The nanobody covered a largely helical surface on the C-terminal domain of glutathione S-transferase AN1595 from Emericella nidulans, together with a neighboring loop and the end of the chain. This surface mixed aliphatic and aromatic side chains with polar groups and exposed backbone. All structures were modelled, and every effect on binding came from a computed assessment of the interface rather than from an experiment.

Target sequence: SSLDFVQIIRWISFTNTDVVTRMASWVRPLIGYTPYSKEEVLKAQQQTTQAIGVFEDSLRDRKYLVGDRLTLADIMCVSLVSFGFAQIFDKEWREAFPYFSGWYMMVMHLPIMKAVVEEVPFVEEGLPNAPP

Starting nanobody: QVQLQESGGGLVQAGGSLRLSCAASGTTDSIDVMGWYRQAPGKERELVASILDSGTTNYADSVKGRFTISRDNAKNTVYLQMNSLKPEDTAVYYCAVAERSSLVPELFRVYWGQGTQVTVSS

Residues are numbered sequentially along each chain, without an antibody numbering scheme. Each variant was made from, and compared with, the best design up to that point, called the parent sequence.

## Variant 1: L103->W

The CDR3 substitution L103->W scored above the starting design. Leucine had made no consistent contact with the target, whereas tryptophan lay against target M76, S79, L80 and F83. The larger indole ring probably covered a mostly nonpolar helical patch that leucine could not reach. This variant became the parent sequence.

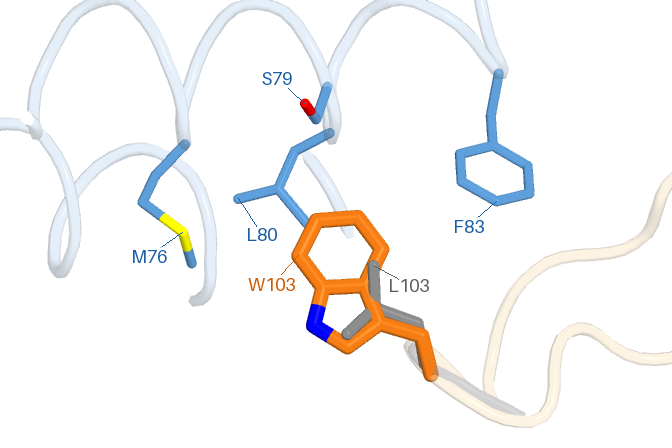
L103->W beside target M76, S79, L80 and F83, with the old side chain in gray, the new one in orange and target residues in blue. These views use one predicted model apiece and draw its polar contacts as dashes; the description keeps to bonds found in a majority of the models.

## Variant 2: L52->W and V110->I

Combining L52->W in CDR2 with V110->I in CDR3 gave a variant that ranked far lower. In the parent sequence, L52 had rested against target Y33 and V110 against target Q87. The variant could not be placed reliably on the target, so its contacts were unknown. Tryptophan may have crowded the target loop, but this variant did not separate the two substitutions, and it was discarded.

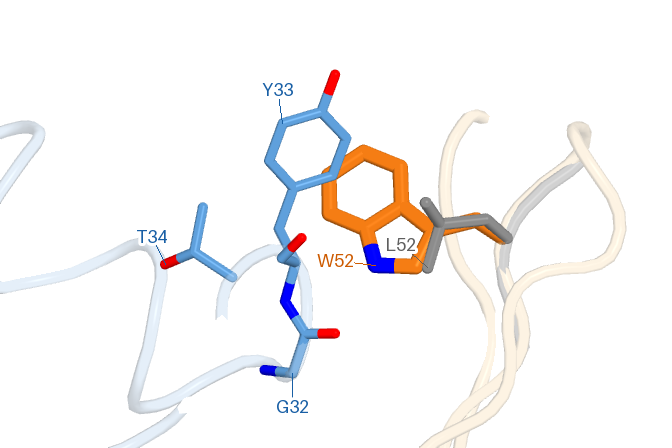
L52->W near target G32, Y33 and T34, with the variant overlaid on the earlier design's pose.

## Variant 3: P105->T and F108->M

Predicted affinity was lower with the CDR3 pair P105->T and F108->M. Proline had only grazed target R28, while threonine formed a backbone hydrogen bond to it. Methionine preserved the contacts of binder F108 with target I31, Y33 and Q87 but lost the one with R28. Although binder N58 and V110 gained contacts, W103 parted from target F83 and L107 from target A24. Looser nonpolar packing may have outweighed the gains, through either substitution. Neither was kept.

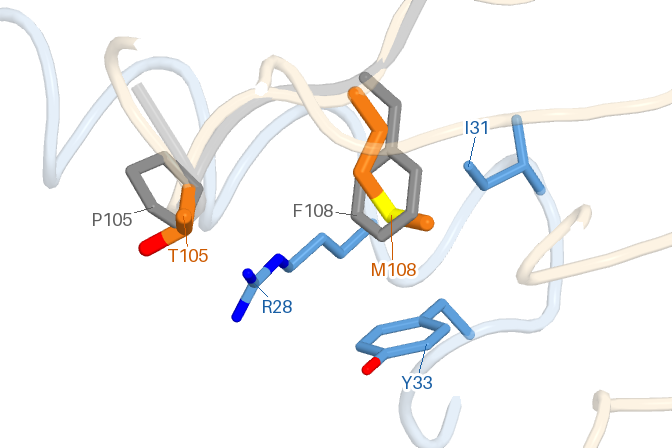
P105->T and F108->M with target R28, I31 and Y33.

## Variant 4: W103->I and V110->H

Together, W103->I and V110->H in CDR3 were predicted to destabilize the complex greatly. Isoleucine lost the entire target patch of M76, S79, L80 and F83. Histidine traded valine's packing against target Q87 for a backbone hydrogen bond to it, and also touched target I31 and L127. Loss of the indole was a plausible cause given variant 1, though histidine may have contributed. The parent sequence was retained.

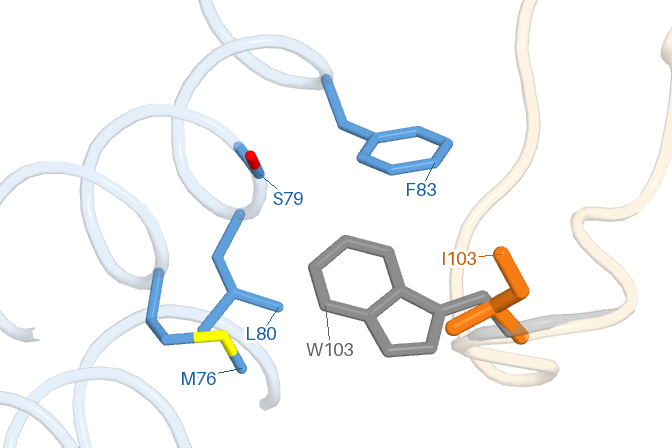
W103->I with target M76, S79, L80 and F83.

## Variant 5: L107->I

The CDR3 substitution L107->I scored below the parent sequence and was dropped. Leucine had nestled among target V20, M23, A24 and F83. Isoleucine no longer reached M23, and binder W103 lost contact with target F83. Because the two side chains are equal in size, the result suggested that this hydrophobic site was sensitive to where the chain branched.

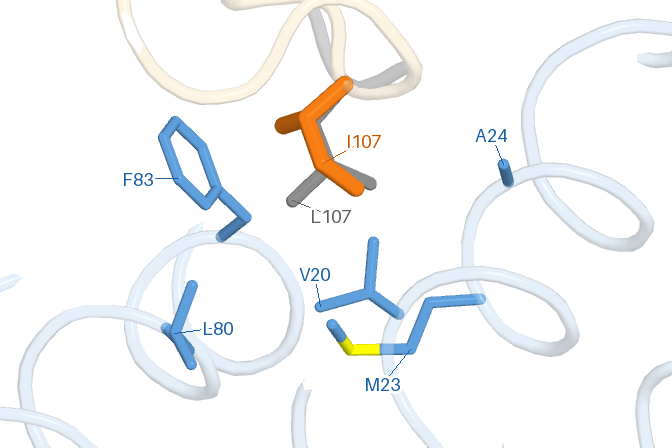
L107->I among target V20, M23, A24, L80 and F83.

## Variant 6: Y59->M

With Y59->M in CDR2, predicted affinity was essentially unchanged. Tyrosine had only brushed target P132, and methionine made no lasting contact, consistent with a peripheral position that contributed little. The parent sequence kept Y59.

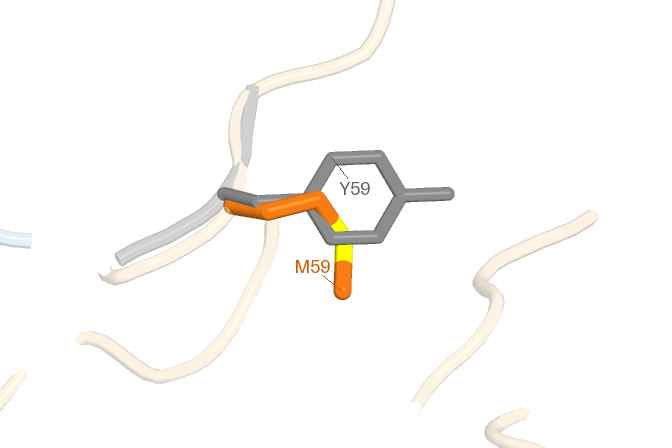
Y59->M, with no target residue close enough to be drawn.

## Variant 7: F108->Y

Adding a hydroxyl in CDR3 through F108->Y produced a variant that ranked lower. Both rings lay against target R28, I31 and Y33, and the backbone hydrogen bond to target Q87 persisted. Elsewhere, binder D32 met target Y33, while V104 left target L80. These shifts did not clearly explain the result, although partly burying a polar hydroxyl could have been costly. Phenylalanine was retained.

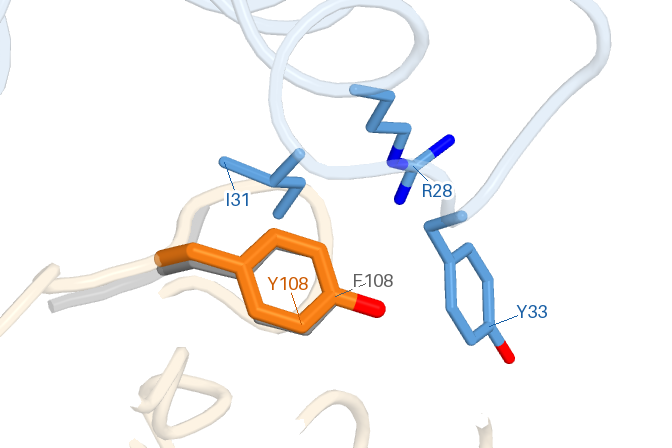
F108->Y with target R28, I31 and Y33.

## Variant 8: D29->S and W103->L

D29->S in CDR1, paired with the reversion W103->L, was predicted to destabilize the complex. Neither aspartate nor serine at binder position 29 engaged the target consistently. Leucine gave up tryptophan's contacts with target M76, S79, L80 and F83, and binder V104 also lost target L80. As this mirrored variant 1, the reversion was the likelier cause. The pair was not carried forward.

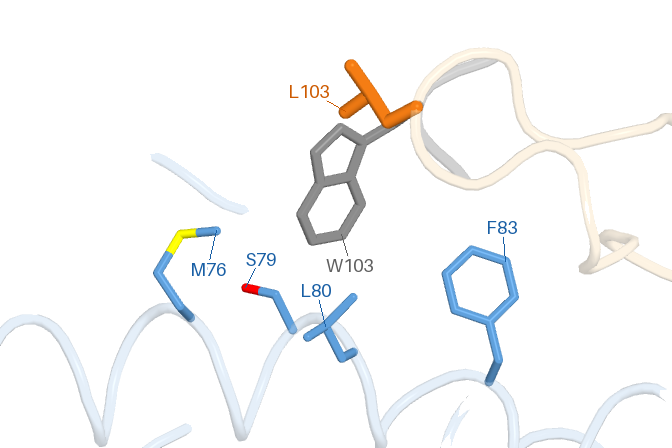
W103->L with target M76, S79, L80 and F83.

## Variant 9: R100->K and V110->I

Predicted affinity was higher with R100->K and V110->I in CDR3. Binder R100 had hydrogen-bonded to target Y33 but held its positive charge close to target R28. Lysine kept the bond, settled against Y33 and avoided that close approach, probably easing repulsion. Isoleucine, like valine, leaned on target Q87. Binder N58 gained a hydrogen bond to the backbone of target G32 and a contact with P132, and the backbones of binder A60 and target P132 became hydrogen-bonded. Binder V104 lost its packing against target L80.

Neither substitution could be credited alone, and both entered the parent sequence. The tolerance of isoleucine here pointed to L52->W as the more likely liability in variant 2.

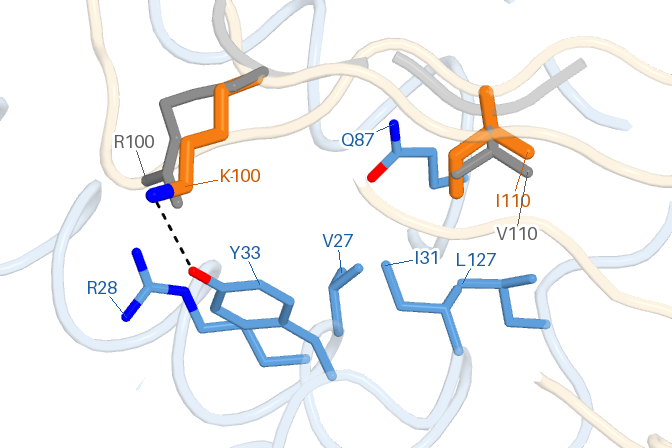
R100->K and V110->I with target V27, R28, I31, Y33, Q87 and L127.

## Variant 10: I110->L

I110->L ranked lower than the new parent sequence and was set aside. Leucine contacted target I31 and L127 instead of Q87. Binder E44 reached target P128, but the recently gained links from N58 and A60 to target G32 and P132 disappeared. Moving the side-chain branch may therefore have shifted how the whole nanobody sat.

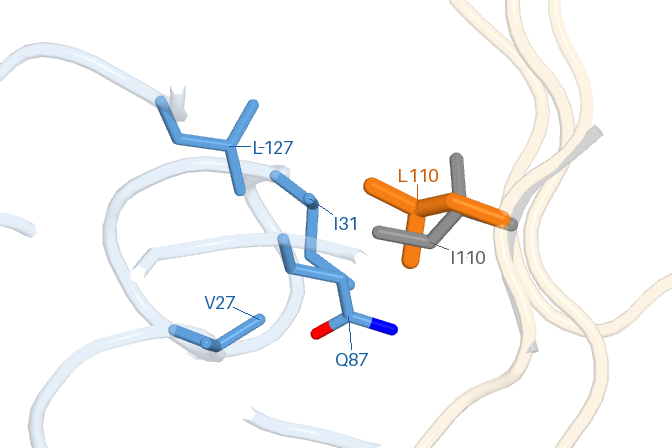
I110->L with target V27, I31, Q87 and L127.

## Variant 11: E106->F

The CDR3 substitution E106->F scored far below the parent sequence. Glutamate had lain against target V20, with its backbone hydrogen-bonded to target R28. No dependable arrangement emerged for the variant, leaving the cause uncertain. The ring may have fitted poorly, or a negative charge near target R28 may have been useful. Glutamate stayed in place.

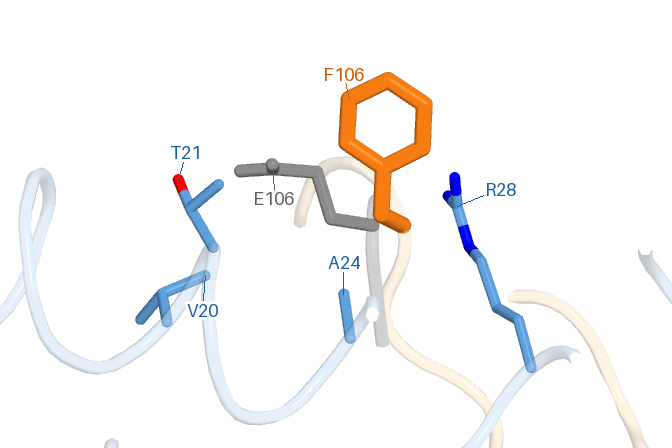
E106->F near target V20, T21, A24 and R28, with the variant overlaid on the earlier design's pose.

## Variant 12: I110->K

Predicted affinity was much lower with I110->K. Lysine replaced isoleucine's packing against target Q87 with a backbone hydrogen bond to it and a contact with target I31. Despite some new packing elsewhere, binder Y37 and N58 lost their hydrogen bonds to the backbone of target L30 and G32, respectively. A long, charged side chain probably suited these largely nonpolar surroundings poorly, and the substitution was not kept.

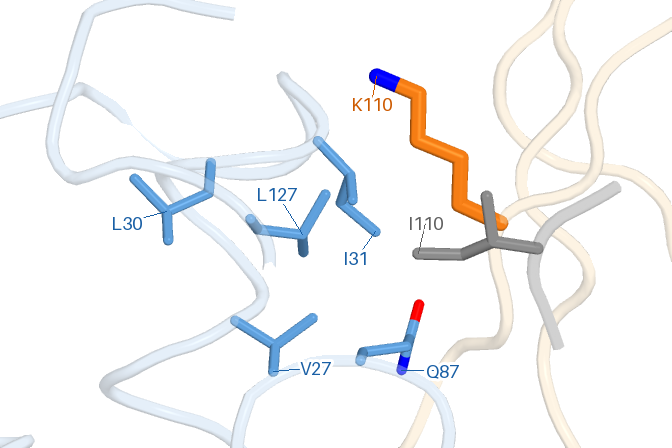
I110->K with target V27, L30, I31, Q87 and L127.

## Variant 13: V104->T

V104->T in CDR3 was predicted to destabilize the complex markedly. Valine had made only glancing contact with target V20 and L80. Threonine made none that persisted, and binder N58 lost target P132. These small changes did not account for the size of the effect, though the new hydroxyl might have altered the loop's conformation. The parent sequence was unchanged.

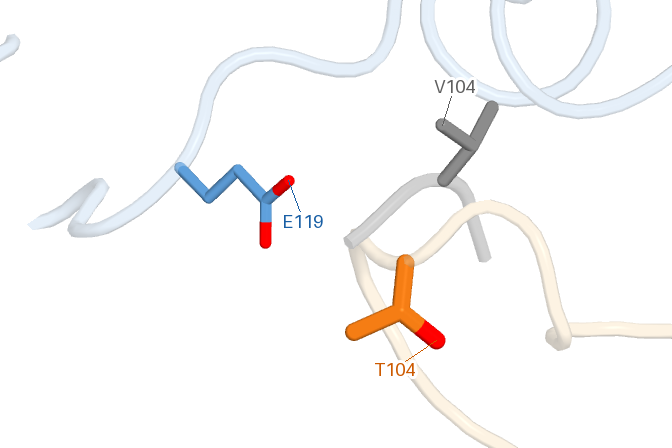
V104->T with target E119, the earlier binder overlaid on the new pose.

## Variant 14: E106->L

The variant carrying E106->L ranked far lower and was discarded. As with phenylalanine, its placement was too uncertain to show what became of glutamate's contacts with target V20 and R28. Similar outcomes for an aromatic and a smaller aliphatic residue suggested that the loss of charge or polarity mattered more than ring bulk.

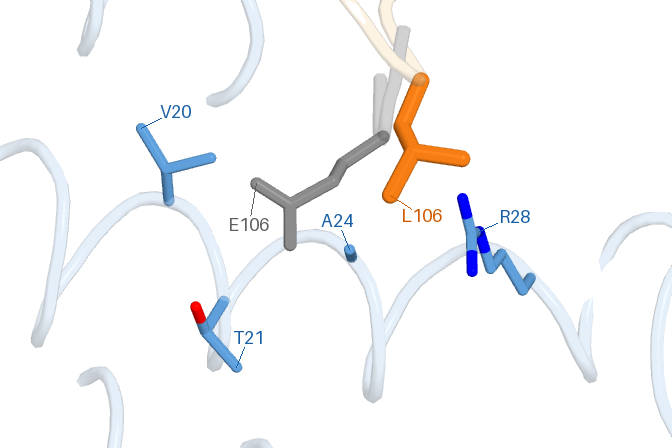
E106->L near target V20, T21, A24 and R28, with the variant overlaid on the earlier design's pose.

## Variant 15: L107->F

L107->F scored far below the parent sequence and was not adopted. Phenylalanine touched target V20, M23, A24 and F83, just as leucine had. Binder S50 and V104 gained contacts, while N58 lost target P132 and R109 lost target F83. This exchange did not readily explain so large a drop. Together with L107->I, it suggested that the site depended on leucine's shape as well as its hydrophobicity.

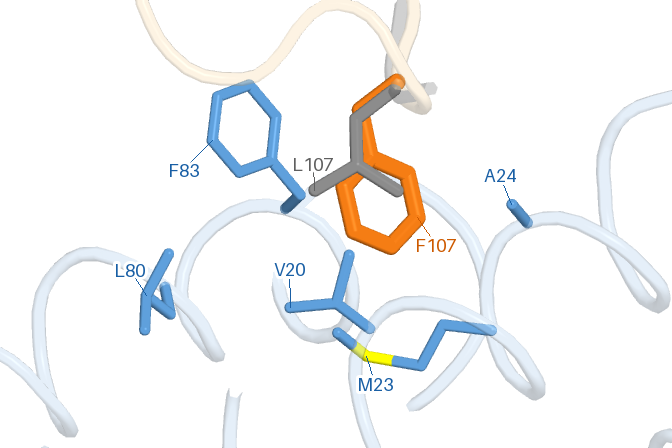
L107->F among target V20, M23, A24, L80 and F83.

## Final design and target preferences

The best design was variant 9, which carried L103->W, R100->K and V110->I. It ranked far higher than the starting nanobody, and its interface was predicted with confidence.

Final sequence: QVQLQESGGGLVQAGGSLRLSCAASGTTDSIDVMGWYRQAPGKERELVASILDSGTTNYADSVKGRFTISRDNAKNTVYLQMNSLKPEDTAVYYCAVAEKSSWVPELFRIYWGQGTQVTVSS

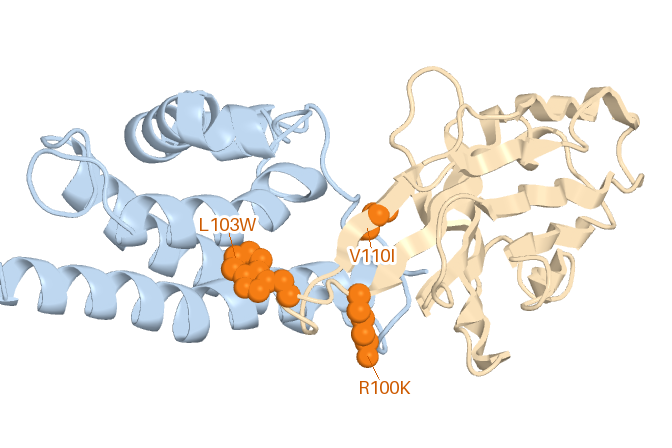
The final complex, with the target in pale blue, the binder in pale orange and the side chains that differ from the start as orange spheres.

The predictions favored a binder whose CDR3 fitted closely over the target's nonpolar helical surface. This meant tryptophan at 103 reaching target S79, L80 and F83, leucine at 107 among target V20, M23, A24 and F83, and phenylalanine at 108 against target R28, I31 and Y33. They also favored valine at 104, glutamate at 106, and lysine at 100 combined with a beta-branched, nonpolar isoleucine at 110 beside target Q87. Around this core, binder Y37, N58 and A60 hydrogen-bonded to the target backbone, while V33 and L52 supported target Y33.

The predictions disfavored smaller aliphatic residues at binder position 103, added hydroxyls at 104 or 108, hydrophobic replacements at 106, altered shape at 107, leucine or lysine at 110, and probably a bulky ring at 52. Extra contacts elsewhere did not compensate when the fit of the central side chains was disturbed.